Interviewer: The target is the XisI protein from Runella: MEKLKQYQTILCELVENFAQTPFSVQPNLENQAITDTVHNHFQVVTLGWENNKFVFETVLHFDIKDGKIWIQQNWTDILIDEELIRRGVNKEDIILGFLPPYAREYAQLTA

The starting binder is a nanobody, numbered sequentially along its chain: QVQLQESGGGLVQPGGSLRLSCAASGTTVSDSALGWYRQAPGKERELVASITPQGLTKYAESVEGRFTISRDNVKNTLYLQMNSLKPEDTAMYYCRDFQLQSWGQGTQVTVSS

Structure prediction before any mutation:
């Protein structure tokens, strides 16, 4: 219960902080933070017109499942795993959801 | 397993050009968010350029207009075209899939008279 609220706060702050970072050379793009603390989905979408193409892509996606943070996508240059640890997430609670089941546990990859 | 191998570095005179290559296996470059980083002696690694699956590119301010990131989906290879090279571009250059936890060995670029 307390850990769930802590992790929700960490993820909301992370995605909102990322979304406030302006695009310096692509002024038609924006990042949108989309958070759902009821079902524990947290994401950032990058969207806008660039070079005659409409960009719409999820660049960050996290879920909280059974007290663990699942990183489902990271298309950014942020070292998300290290950033989560810096913000207070236990490394045993980090799951790399984009990896096969036998390699998902972050703490075992970094031990 | 995703593996990325850098090549194409070398010694070049100021004002010259190089093209770095990053051969990928275990992943498809068109489905991956990829970047080039560099690390000069005594400095931290810095992002130089990146490209997302939908083709959104990003460049460090110091290389804007001189470097171009691209990919060849047939060869499954990421490229960095470096033009108008300066001595301050001297560094070890690395390619990276943003979802990988490790770094390759890199390829050295040296810009010197």
């Amino acid at each position: 219960m307390e850990k769930l609220k802590q992790y929700q706060t960490i993820l909301c702050e992370l995605v909102e902080n990322f979304a406030q970072t302006p695009f310096s050379v692509q002024p038609n793009l924006e990042n949108q933070a989309i958070t759902d603390t009821v079902h524990n989905h947290f994401q950032v979408v990058t969207l806008g017109w660039e070079n005659n193409k409409f960009v719409f892509e999820t660049v960050l996606h996290f879920d909280i499942k059974d007290g663990k943070i699942w990183i489902q996508q990271n298309w950014t240059d942020i070292l998300i795993d290290e950033e989560l640890i810096r913000r207070g997430v236990n490394k045993e609670d980090i799951i790399l959801g984009f990896l096969p089941p036998y390699a998902r546990e972050y703490a075992q990859l970094t031990a | 397993q995703v593996q990325l191998q850098e090549s194409g570095g070398g010694l070049v005179q100021p004002g010259g050009s190089l093209r770095l290559s990053c051969a990928a296996s275990g992943t498809t470059v068109s489905d991956s968010a990829l970047g080039w980083y560099r690390q000069a002696p005594g400095k931290e690694r810095e992002l130089v350029a990146s490209i997302t699956p939908q083709g959104l590119t990003k460049y460090a301010e110091s290389v804007e207009g001189r470097f171009t990131i691209s990919r060849d989906n047939v060869k499954n290879t990421l490229y960095l075209q470096m033009n108008s090279l300066k001595p301050e571009d001297t560094a070890m250059y690395y390619c990276r899939d943003f979802q990988l936890q490790s770094w390759g060995q890199g390829t050295q670029v040296t810009v010197s008279s």

Designer: Every structure and outcome here is a computed prediction, not a measurement.

Interviewer: The first step is P53S, in the binder's CDR2. What happens?

Designer: Computed binding goes down sharply. The proline rests against the target's W75, and with serine the binder has no reliable placement. Proline probably supplies both a nonpolar surface and a stiff loop.

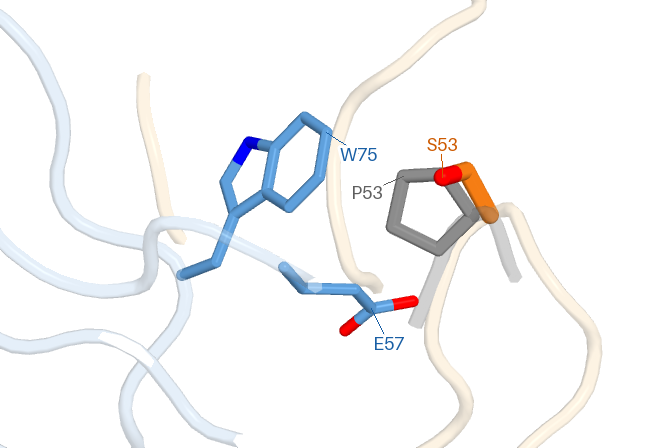
P53S near target E57 and W75, with the old side chain gray, the new one orange and target residues blue. Each close-up shows one of several predicted models, with close polar atoms joined by dashes; only those that persist from model to model count as bonds in the text.

Interviewer: What about T52I with L56I, both in CDR2?

Designer: Predicted binding is much weaker, and the pose becomes uncertain. Binder T52 hydrogen-bonds to the target's E57, while L56 touches its L29. Isoleucine cannot make that hydrogen bond, but the edits come together, so neither can be singled out.

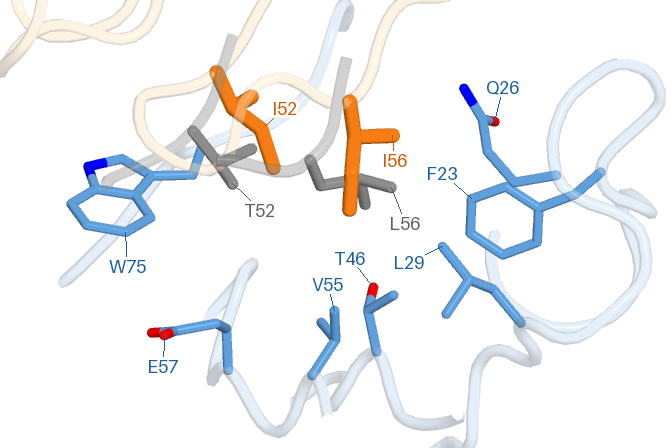
T52I and L56I, with target residues including L29 and E57.

Interviewer: And T57H, in the same loop?

Designer: It is predicted to be harmless, with no real gain. Threonine's backbone hydrogen bond to target Q26 goes, and histidine only grazes that residue. Contacts gained and lost elsewhere may balance out. The starting design remains the running best.

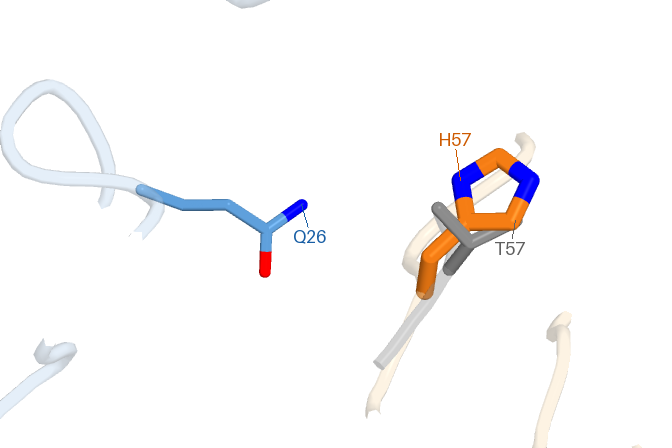
T57H beside target Q26.

Interviewer: How does A33I, in CDR1, fare?

Designer: It comes out far behind in the prediction. Alanine's methyl group lies against the target's W75, and isoleucine yields no dependable pose. There may be room for only a small side chain.

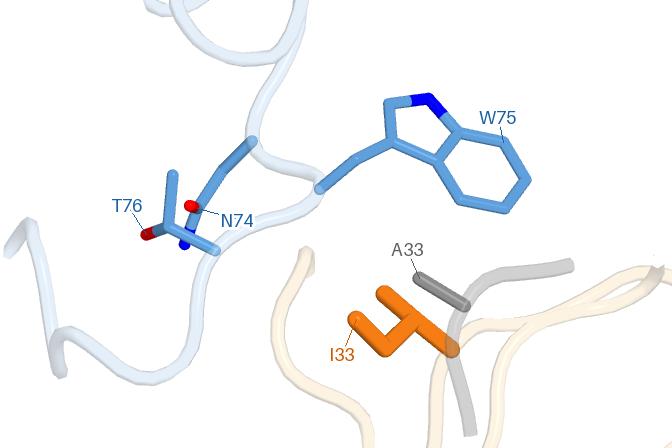
A33I with target N74, W75 and T76.

Interviewer: Back in CDR2, what does L56R do?

Designer: It is predicted to impair binding. Arginine trades leucine's contact with target L29 for a salt bridge to target E57. Nonpolar contact seems worth more at this position than a charge pair.

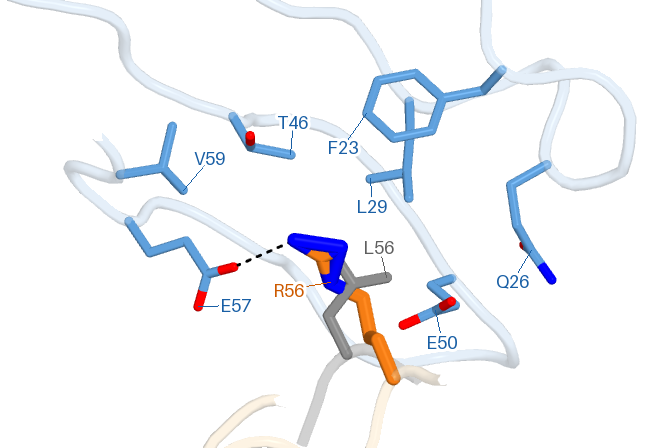
L56R among target residues including L29 and E57.

Interviewer: And L56V?

Designer: Computed binding goes up by a large margin. Where leucine touches only L29, valine meets the target's F23, L29 and T46. Binder G55 gains a backbone hydrogen bond to target Q26, and binder Y59 and E64 reach target V25, though T52 and Q101 lose some packing. The shorter side chain probably lets the loop settle closer. This becomes the running best.

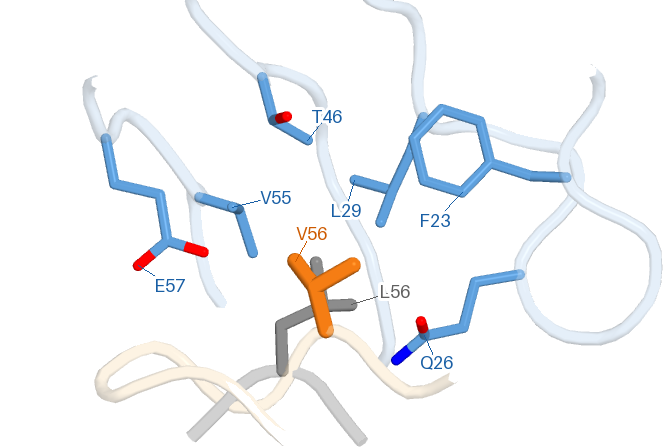
L56V with target residues including F23, L29 and T46.

Interviewer: With that valine in place, what about Q54R in CDR2?

Designer: That is predicted to be very harmful. The glutamine's backbone hydrogen-bonds to the target's K53 and E57, while its side chain bonds to the backbone of target F56 and lies against V55 and E57. Arginine leaves the placement unresolved, perhaps because it is too long for this network along the strand.

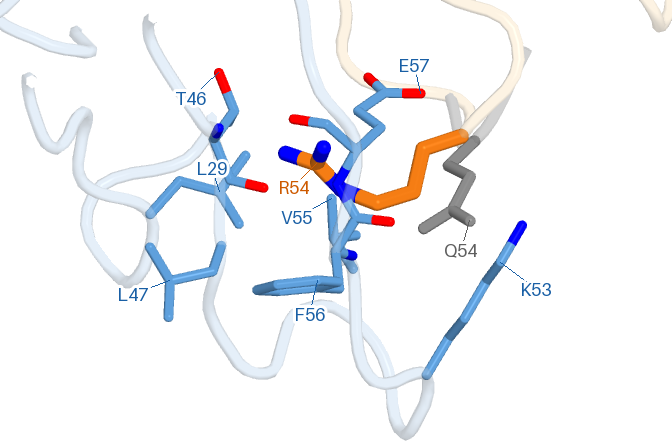
Q54R laid onto the earlier design's pose, with target residues including K53, F56 and E57.

Interviewer: Moving to CDR3, what comes of R96Y?

Designer: Predicted binding is far weaker, with no trustworthy pose. The arginine only brushes target L79, so its contacts don't explain the loss.

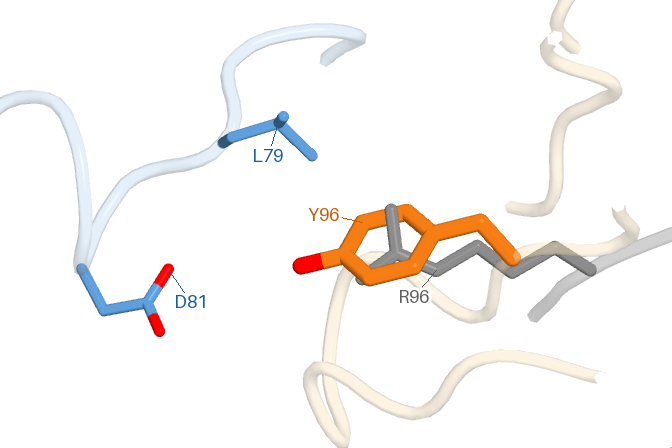
R96Y near target L79 and D81.

Interviewer: Next are F98Y and Q99Y together, also in CDR3.

Designer: The pair falls far behind in the prediction, and no clear pose emerges. In the running best, binder F98 covers the target's W75, T76 and D77. Binder Q99 hydrogen-bonds to the backbone of target N74 and touches both N74 and the target's own F98. Either tyrosine could be responsible.

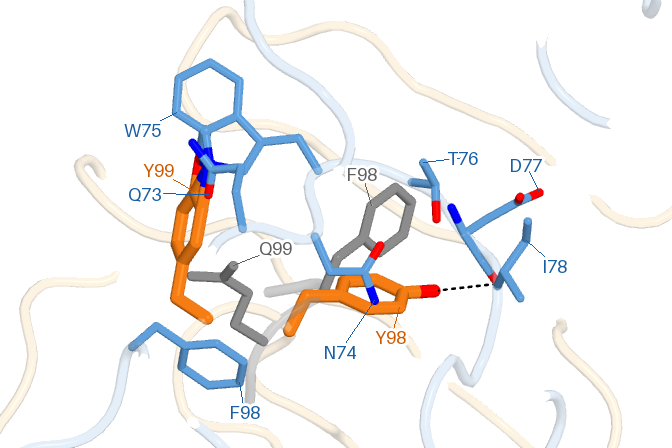
F98Y and Q99Y, with target residues including N74, W75, T76 and D77.

Interviewer: What does F98Y do alone?

Designer: Computed binding goes down, though less steeply. Tyrosine keeps target T76 and D77 but loses W75, and binder Q99 no longer rests against target N74. The added hydroxyl may displace the ring. The milder loss suggests that Q99Y contributes to the pair's result.

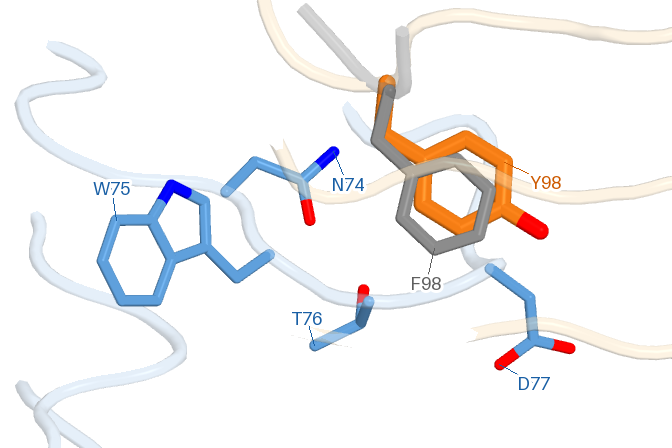
F98Y beside target N74, W75, T76 and D77.

Interviewer: And Q99W?

Designer: It is predicted to impair binding severely, leaving the pose in doubt. Tryptophan replaces the slender amide that bonds to the backbone of target N74, and a bulky ring probably cannot fit the same way.

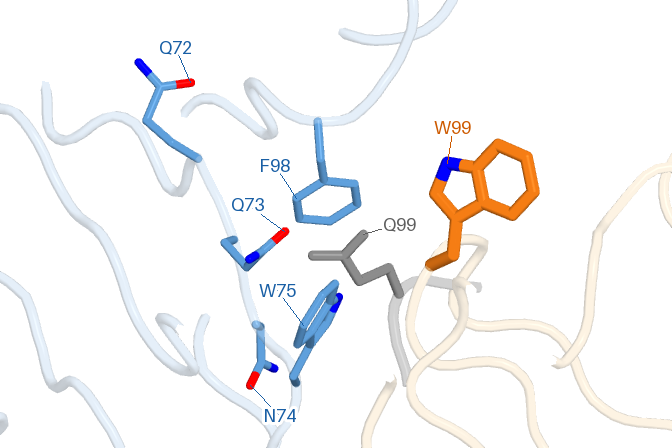
Q99W laid onto the earlier design's pose, with target residues including N74 and F98.

Interviewer: What happens with A33K, in CDR1?

Designer: Predicted binding is much weaker. Lysine keeps alanine's contact with target W75 and adds a hydrogen bond to its backbone. Despite other gains, binder L47 loses target D77, G55 loses Q26, and V56 loses F23. As with isoleucine, extra bulk here seems to disturb the wider fit.

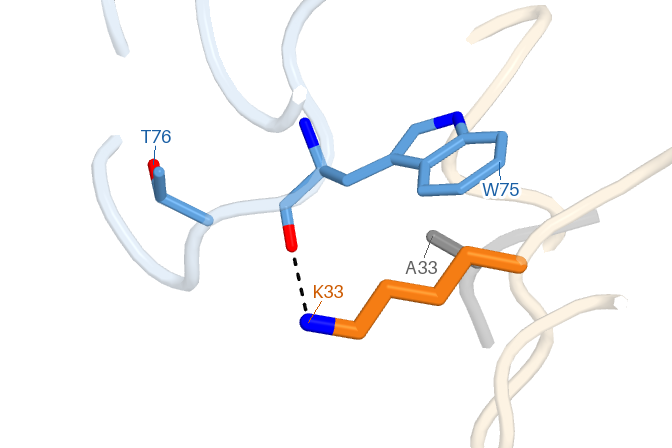
A33K with target W75 and T76.

Interviewer: How about Q54T, in CDR2?

Designer: It comes out behind in the prediction. Threonine keeps the backbone bonds to target K53 and E57 and adds a side-chain bond to E57, but misses V55 and the backbone of F56. Binder G55 and V56 also lose target Q26 and F23. Glutamine's length and amide appear to suit this spot better than either replacement.

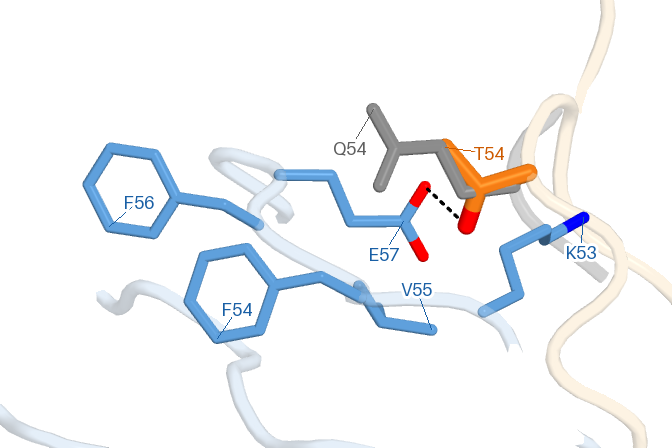
Q54T along target residues K53 to E57.

Interviewer: And T57V, further along that loop?

Designer: This edit is predicted to be helpful. Valine preserves the backbone hydrogen bond to target Q26 and adds packing against V25 and Q26. It has threonine's shape with a methyl in place of the hydroxyl, which plausibly suits the nonpolar V25. In CDR3, L100 gains target F98 and Q101 bonds to target D81, while Q99 loses some contact with N74. The running best now carries L56V and T57V.

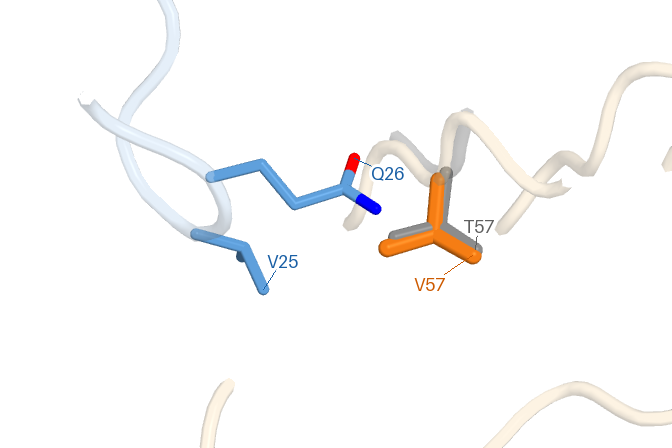
T57V beside target V25 and Q26.

Interviewer: What about T52R in CDR2 together with F98L in CDR3?

Designer: Predicted binding is stronger, and both edits join the running best. Threonine offers only a hydrogen bond to target E57. Arginine forms a salt bridge with it, hydrogen-bonds to T46, and stretches along T46, E57, V59 and W75. Leucine keeps the phenylalanine's contact with target T76 but gives up D77. Arginine's reach is a tempting explanation, but neither edit appears alone, so the credit belongs to the pair.

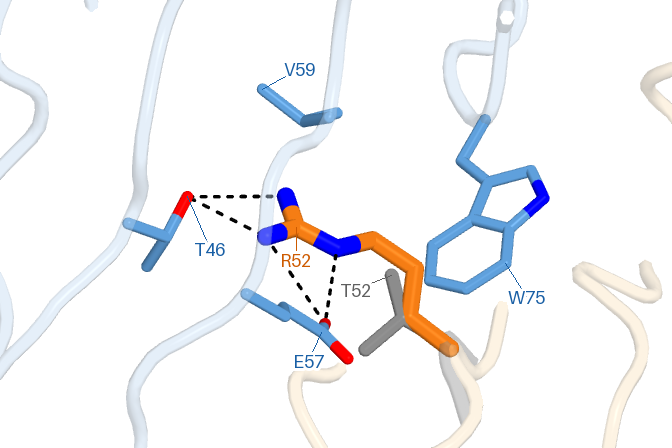
T52R with target T46, E57, V59 and W75.

Interviewer: And Q99N, in CDR3?

Designer: Computed binding goes down. Asparagine retains the hydrogen bond to the backbone of target N74 and the contacts with target W75 and F98, but loses glutamine's packing against N74. Binder L98 also slips off target T76. The shorter side chain may pull the loop out of position.

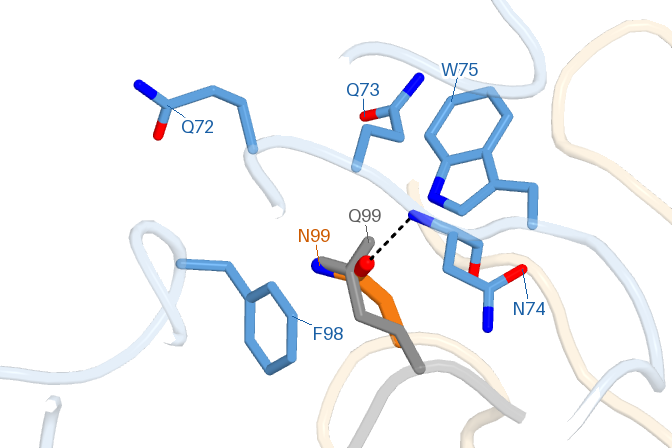
Q99N with target residues including N74, W75 and F98.

Interviewer: Which design is best overall?

Designer: The one with T52R, L56V, T57V and F98L. It has a confidently modelled interface and far stronger predicted binding than the start. Its sequence is: QVQLQESGGGLVQPGGSLRLSCAASGTTVSDSALGWYRQAPGKERELVASIRPQGVVKYAESVEGRFTISRDNVKNTLYLQMNSLKPEDTAMYYCRDLQLQSWGQGTQVTVSS

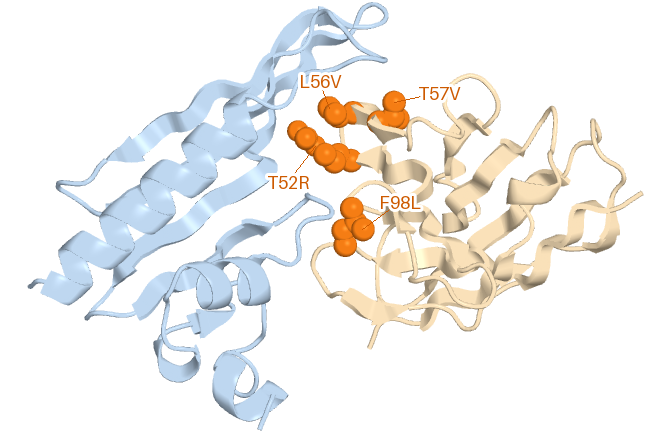
The final complex, with the target pale blue, the binder pale orange and the changed side chains as orange spheres.

Interviewer: So what does this target want from a binder?

Designer: The predictions favor compact nonpolar side chains at binder positions 56 and 57, against the target's F23, V25 and L29, with backbone hydrogen bonds to Q26. Along the target's K53 to E57 strand, they favor glutamine at 54 and, at least alongside leucine at 98, arginine at 52. Target W75 is best met by a small alanine at 33 and proline at 53, and the backbone of N74 by glutamine at 99. Binder L47 and K58 hold target D77 through packing and a salt bridge, though no edit tests them.

The predictions argue against bulk at 33, arginine at 56, tyrosine at 96 or 98, and making either glutamine, 54 or 99, larger or shorter. An added hydrogen bond or salt bridge does not seem to pay when it costs the surrounding fit.